Designing a nanobody against a Bacteroides fragilis immunity protein

The surface covered by this nanobody is a patch of strand, helix and loop on the Immunity protein 35 domain-containing protein of Bacteroides fragilis. It presents a mixture of aromatic, aliphatic, polar and charged side chains.

Target sequence: METKHLSAKEAMELAVQKREKELSLDVIMESIRERALNGFDYWMTFGVVTEKEEKFLRDNRYRISRFGNGCVQVYWKPKQA

Starting nanobody: QVQLVESGGGLVQSGDSLRLSCTASGRSVSNMMMGWYRQAPGKRRELVADINPFLQPGYADSVKGRFTISRDNTKDTVYLQMNSLKPEDTAVYYCNAHNLFTQRNYWGKGTQVTVSS

Modelled complex:
Amino acid sequence: METKHLSAKEAMELAVQKREKELSLDVIMESIRERALNGFDYWMTFGVVTEKEEKFLRDNRYRISRFGNGCVQVYWKPKQA
Amino acid sequence: QVQLVESGGGLVQSGDSLRLSCTASGRSVSNMMMGWYRQAPGKRRELVADINPFLQPGYADSVKGRFTISRDNTKDTVYLQMNSLKPEDTAVYYCNAHNLFTQRNYWGKGTQVTVSS
């Protein structure tokens, strides 16, 4: 039995599988909108929030916490003084 | 592949308490966001309370201090304890399971809660 190196096709398939878990910005923002309209102050997901999406959220004054278990929490009400 | 069945609804008077239960089957929901929504006639369905896999609850402003959500992952069941009920709480209450990885939602068929004055 031969041990085979990872082919370019196999590497591409792995990258596609990873990207299938990435949340679109539209999904993220609509989820936040729904929770905010109901008076909630955070949203959480185990889905992938990309670095670009995190930057967009921080630039728009959201707080983001990332946890070692893959959870991402996004808050839009600041800590009160 | 998740079926949700609510129970515990009914007709009560203002000031009474009710406890709703929702049991999931098909697969474990321990890693899902579990929640309760409600819809009154002519109104949009609104999120009432949810509880994440780490047992942290969240509540809509209209129910804070009166409602308590909890979950028992060994029974795949979520509960809503509703105290100090008001006529404004009258609605069909729906259980929701939200897959935090895929964003897929599963819904129960709902249970009617009616609070008379």

Every structure and binding outcome here is predicted by computation, and none is measured. Residues are numbered sequentially along each chain, without an antibody numbering scheme.

In the starting model, the nanobody's third binding loop, CDR3, lies along target residues Met44 to Gly47. Its Leu100 makes side-chain contacts and backbone hydrogen bonds there, with Phe101 and Gln103 alongside. Met33 of CDR1 and Asn52, Pro53 and Phe54 of CDR2 gather around target Met44. Binder Asp50 forms a salt bridge with target Arg35, and framework Leu47 rests on target Asn38 and Phe40. Each candidate carries substitutions in the nanobody and is compared with the baseline, the best design so far.

What happens when Pro53 changes to Thr in CDR2? The candidate is predicted to bind worse, and the starting design remains the baseline. Proline sits against target Met44 and Phe46, whereas the threonine version cannot be placed reliably on the target. The ring may supply both a nonpolar surface and a useful restraint on the loop.

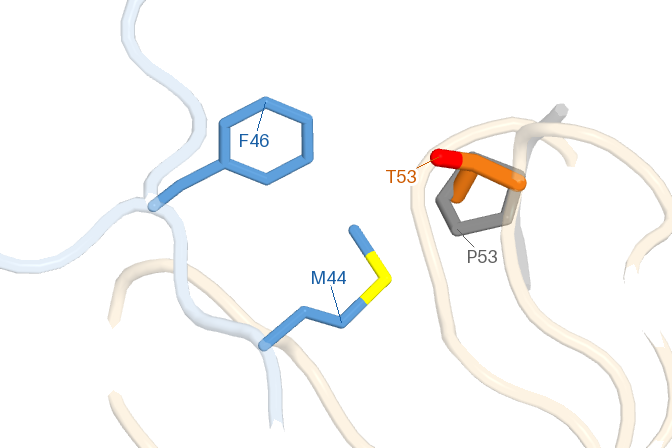
Pro53 to Thr is shown with the old side chain in gray, the new one in orange, and target Met44 and Phe46 in blue. Only one of the repeated predictions is pictured each time, with dashes for its possible hydrogen bonds; the text follows the consensus of the predictions, so the two can differ.

How does the design fare with Gly58 to Pro and Gln103 to Gly? Computed binding goes down, so neither is kept. Gly58 only grazes target Phe40, but Gln103 contacts target Leu23 and hydrogen-bonds to Thr45. The candidate has no dependable bound structure. Removing the glutamine side chain could be responsible, as could constraining CDR2 with proline.

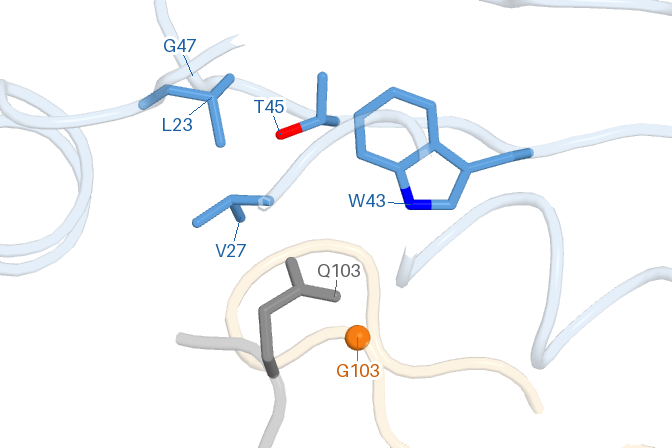
Gln103 to Gly is shown with target Leu23, Val27, Trp43 and Thr45.

What follows from combining Met32 to Tyr, Met33 to Leu and His98 to Lys? The set is predicted to be harmless but no improvement, and the baseline stays. Of the original residues, only Met33 has a steady contact, with target Met44. The candidate's placement is uncertain, so contacts cannot explain the even result.

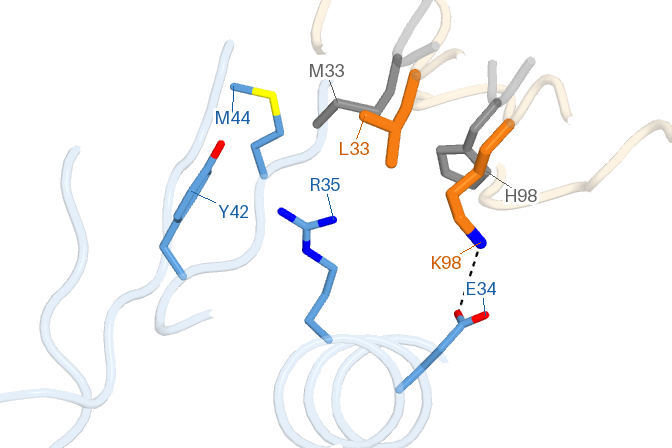
Met33 to Leu and His98 to Lys appear with target Glu34, Arg35, Tyr42 and Met44.

What is the effect of Met33 to Arg, Asp50 to Glu and Leu100 to Met? This candidate is predicted to bind better and becomes the baseline. The longer Glu50 keeps the salt bridge to target Arg35 and also reaches Phe40. Met100 retains leucine's packing against target Met44 and Phe46 and its backbone hydrogen bonds, though it no longer packs against Thr45. Arg33 gives up the contact with target Met44 and lies near Arg35, a normally unfavorable pairing of positive charges.

The nanobody also shifts: its Gln103 gains contact with target Val27 and Trp43, including a hydrogen bond to the latter, while its Asn52 loses a hydrogen bond to target Tyr42 and its close fit against Met44. The gain may come from this new seating, and no single substitution can take the credit.

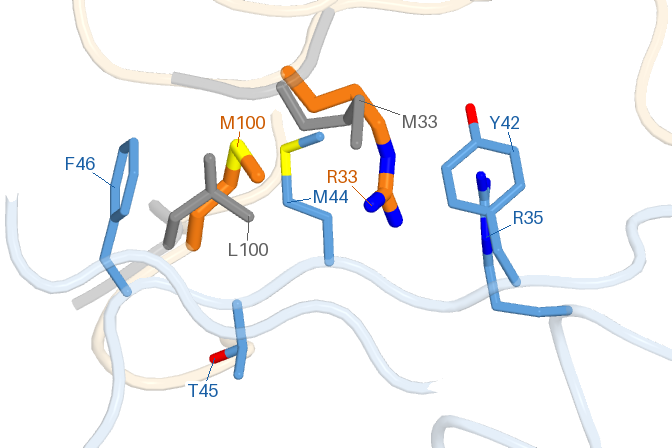
Leu100 to Met and Met33 to Arg are shown with target Arg35, Met44, Thr45 and Phe46.

Where do Pro53 to Leu, Phe101 to Trp and Gln103 to Asn leave the design? Computed binding is about the same, and they are not carried forward. Position 53 brushes target Phe46 with either side chain, and Trp101 lies against that ring as phenylalanine does. The shorter Asn103 keeps contact with target Val27 but exchanges the interactions with Trp43 and Thr45 for a hydrogen bond to Ser31. Binder Glu50 also loses its packing against target Phe40. Gains and losses may offset one another.

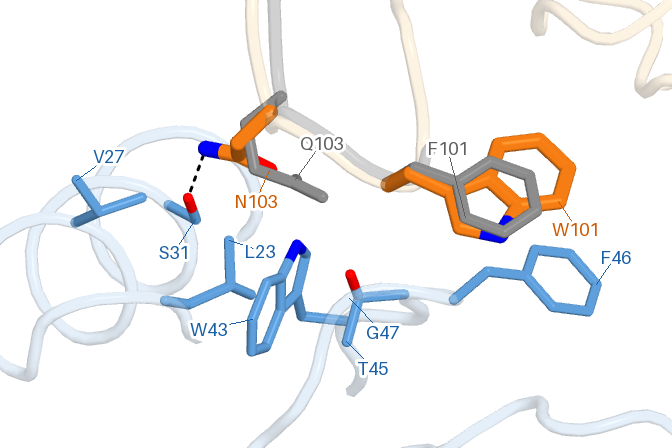
Gln103 to Asn and Phe101 to Trp appear with target Val27, Ser31, Trp43, Thr45 and Phe46.

How do Arg33 to Lys, Glu50 to Asp and Asn52 to Phe act together? They are predicted to be very harmful and are dropped. No reliable complex emerges, although both charges are conserved. Lysine leaves a positive charge at the position near target Arg35, while aspartate shortens the side chain that reaches Arg35 and Phe40. Phenylalanine adds bulk where Asn52 only skims target Met44. Lost reach or crowding could each contribute.

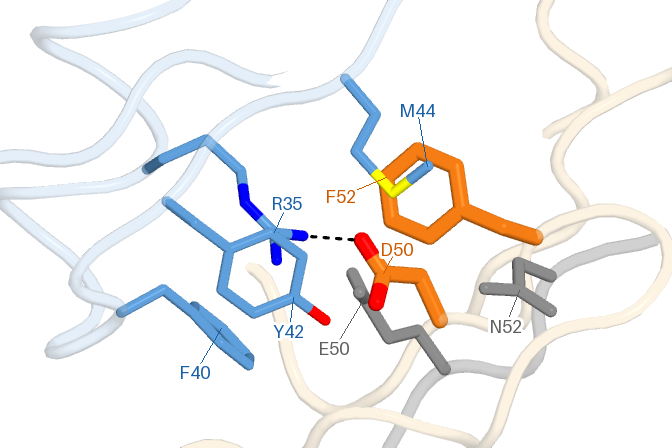
Glu50 to Asp and Asn52 to Phe are shown with target Arg35, Phe40, Tyr42 and Met44.

What comes of Met100 to Ile with Gln103 to Ile? Computed binding goes down sharply, and the baseline stands. Met100 lies against target Met44 and Phe46 with its backbone bonded to Thr45, Phe46 and Gly47, and Gln103 hydrogen-bonds to target Trp43 and Thr45. The candidate cannot be positioned with confidence. Isoleucine branches close to the backbone and has no polar side-chain group, so it might disturb either set of bonds.

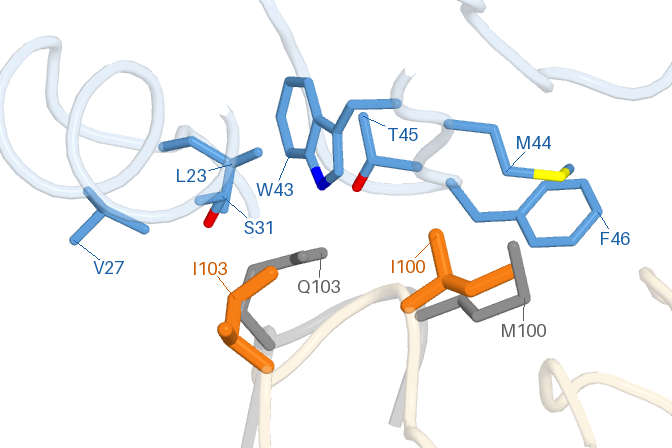
Gln103 to Ile and Met100 to Ile appear with target Val27, Trp43, Met44, Thr45 and Phe46.

What does Gln103 to Arg do on its own? The candidate is predicted to bind far worse, so glutamine stays. The neutral amide fits against target Val27 and Trp43 and bonds to Trp43 and Thr45, while arginine yields no trustworthy arrangement. A longer, positively charged side chain probably suits this partly nonpolar site poorly.

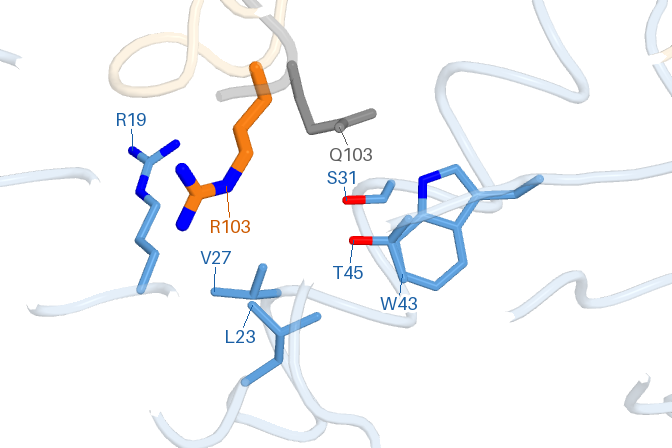
Gln103 to Arg is shown with target Arg19, Leu23, Val27, Trp43 and Thr45.

How does the interface respond to Asn52 to Tyr? The substitution is predicted to be harmful and is set aside. Asn52 makes only glancing contact with target Met44, and the tyrosine version has no settled placement, so the contacts offer little explanation. One possibility is that a large ring here interferes with how neighboring residues sit.

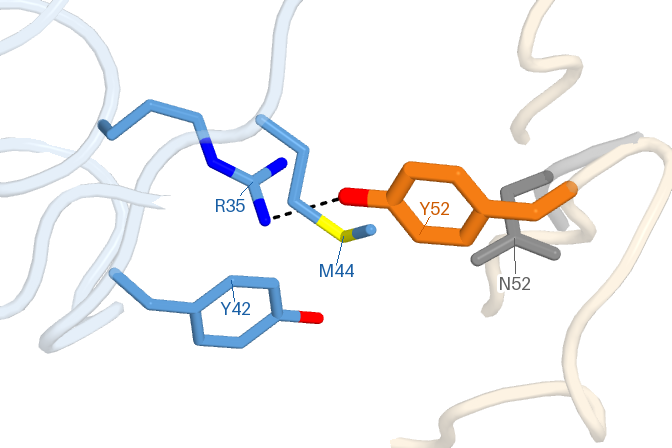
Asn52 to Tyr appears with target Arg35, Tyr42 and Met44.

What results from Met32 to Tyr together with Phe101 to Tyr? Computed binding goes up, and both enter the baseline. Position 32 in CDR1 has no steady target contact before or after, and Tyr101 rests on target Phe46 just as phenylalanine does. The contacts therefore do not explain the gain. An effect on loop shape or a benefit from the added hydroxyl at 101 is possible, but the substitutions are not separated.

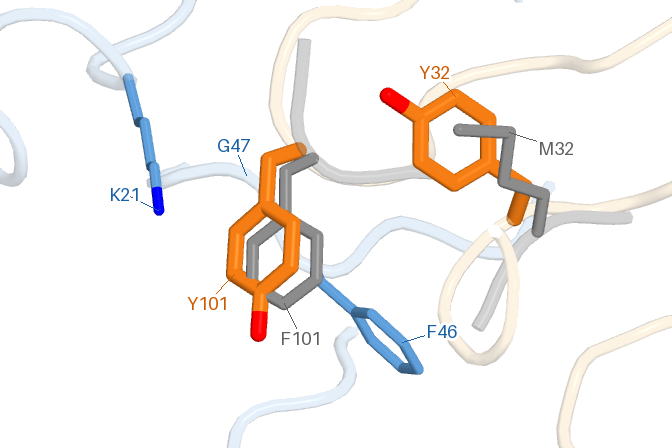
Phe101 to Tyr and Met32 to Tyr are shown with target Lys21, Phe46 and Gly47.

What happens with Gln103 to Leu? This candidate is predicted to bind worse and is not kept. Leucine maintains contact with target Val27 and Trp43 and adds Leu23, but loses the hydrogen bonds to Trp43 and Thr45. Binder Pro53 also loses its packing against target Phe46. Extra nonpolar contact apparently does not make up for these losses.

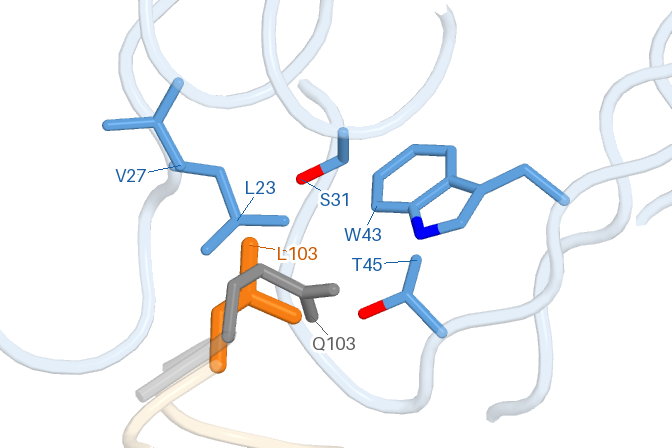
Gln103 to Leu appears with target Leu23, Val27, Trp43 and Thr45.

How does a candidate with Asn52 to Met and Met100 to Ser compare? Computed binding falls steeply, leaving the baseline unchanged. Asn52 hardly meets target Met44, whereas Met100 lies against both Met44 and Phe46. The new complex is too uncertain to inspect. Serine could in principle keep the backbone hydrogen bonds, but it is probably too small and polar to cover that surface, and the change at 52 may add to the cost.

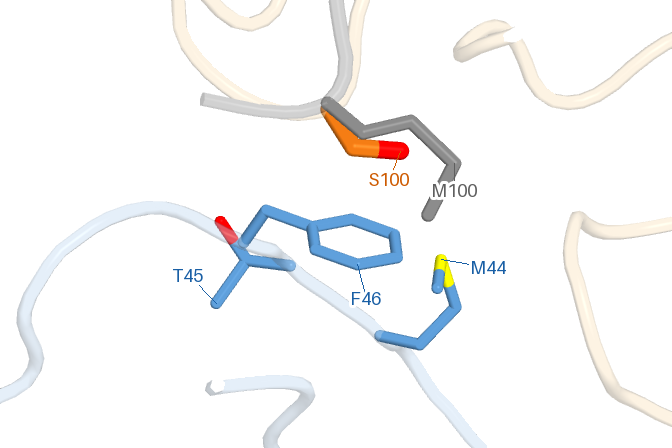
Met100 to Ser is shown with target Met44, Thr45 and Phe46.

What is the outcome of Gln103 to His? The candidate is predicted to bind far better and becomes the baseline. Histidine preserves the hydrogen bonds to target Trp43 and Thr45 and the packing against Trp43, while trading contact with Val27 for contact with Leu23 and Thr45. Its flat ring carries nitrogens that can donate or accept hydrogen bonds, so it plausibly combines glutamine's polar role with a closer, more rigid fit.

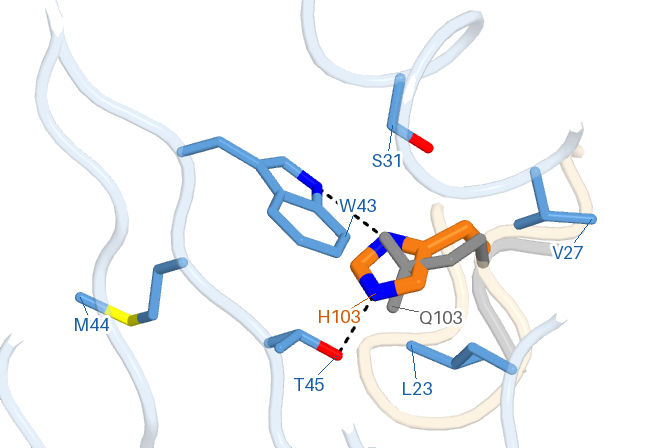
Gln103 to His appears with target Leu23, Val27, Trp43 and Thr45.

What do Asn52 to Tyr and Tyr101 to Ser do as a pair? They are predicted to be very harmful, and neither is retained. Tyr52 gains a hydrogen bond to target Arg35 and firmer contact with Met44, which binder Leu55 now also reaches. Ser101, however, only skims the target where tyrosine rests on Phe46. Packing is also lost between binder Arg33, Leu47 and Pro53 and target Arg35, Asn38 and Phe46, respectively. The missing ring at 101 may matter, but Tyr52 alone is unfavorable in an earlier baseline and may share the blame.

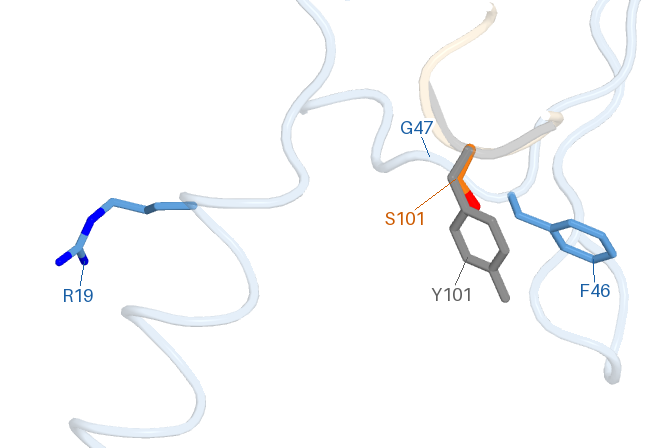
Tyr101 to Ser is shown with target Arg19, Phe46 and Gly47.

How does Phe54 to Ile affect the design? Computed binding goes down, so phenylalanine remains. Its ring spans target Met44 and Phe46, whereas isoleucine reaches only Met44. Both side chains are hydrophobic, which suggests that reach or aromatic shape matters at this CDR2 position.

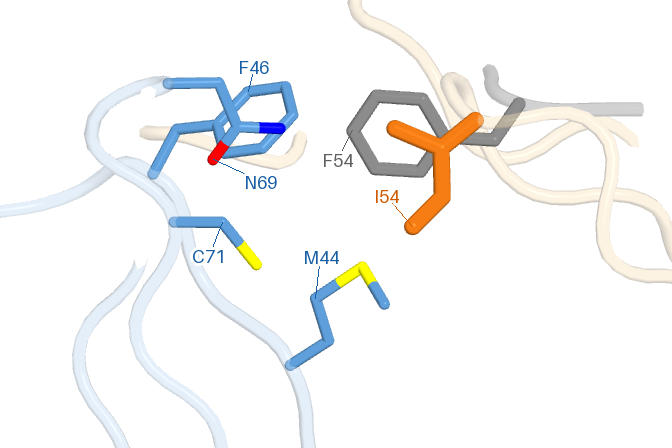
Phe54 to Ile appears with target Met44, Phe46, Asn69 and Cys71.

What follows from Tyr101 to Glu with His103 to Phe? The candidate is predicted to bind much worse and is discarded. It has no convincing bound arrangement. Glutamate puts a charge where tyrosine meets target Phe46, and phenylalanine keeps a ring at 103 but cannot reproduce histidine's hydrogen bonds to target Trp43 and Thr45. Either change could account for the decline.

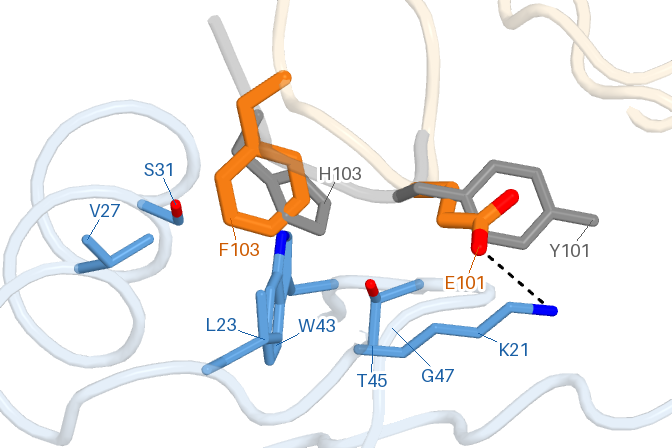
His103 to Phe and Tyr101 to Glu are shown with target Lys21, Leu23, Trp43, Thr45 and Gly47.

The best design overall carries Met32 to Tyr, Met33 to Arg, Asp50 to Glu, Leu100 to Met, Phe101 to Tyr and Gln103 to His. It is predicted to bind far better than the starting nanobody, and its interface is modelled with confidence.

Final nanobody: QVQLVESGGGLVQSGDSLRLSCTASGRSVSNYRMGWYRQAPGKRRELVAEINPFLQPGYADSVKGRFTISRDNTKDTVYLQMNSLKPEDTAVYYCNAHNMYTHRNYWGKGTQVTVSS

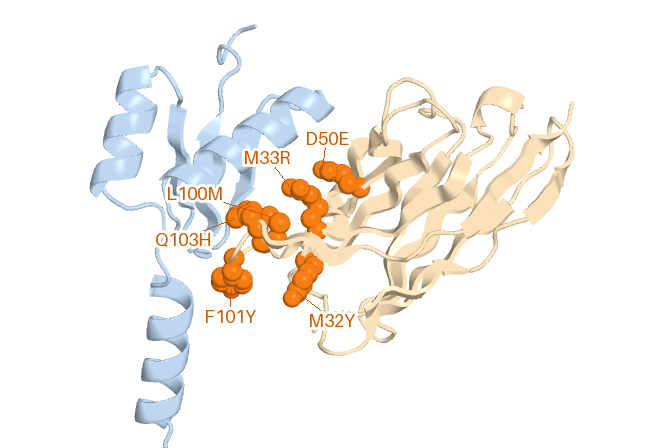
The whole final complex shows the target in pale blue and the nanobody in pale orange, with side chains that differ from the start as orange spheres.

The predictions favor a binder that covers target Met44 and Phe46 with sizable nonpolar side chains while hydrogen-bonding along the same stretch. Binder Met100 does both, using its side chain and its backbone. Phe54 and Pro53 are each preferred to the single replacement tried, and an aromatic ring appears to suit position 101, although the evidence at 100 and 101 comes only from combined substitutions. The clearest preference is for histidine at binder position 103, where it fits against target Leu23 and bonds to Trp43 and Thr45. Toward the helix, the favored design pairs an acidic Glu50 with target Arg35 and sets Leu47 against target Asn38 and Phe40. Its Tyr32 and Arg33 arrive with other changes, so their own value is unknown.

The predictions argue against arginine or a purely nonpolar side chain at binder position 103, and against a bulky aromatic at 52. With less certainty, they also disfavor serine or isoleucine at 100 and a small or acidic residue at 101.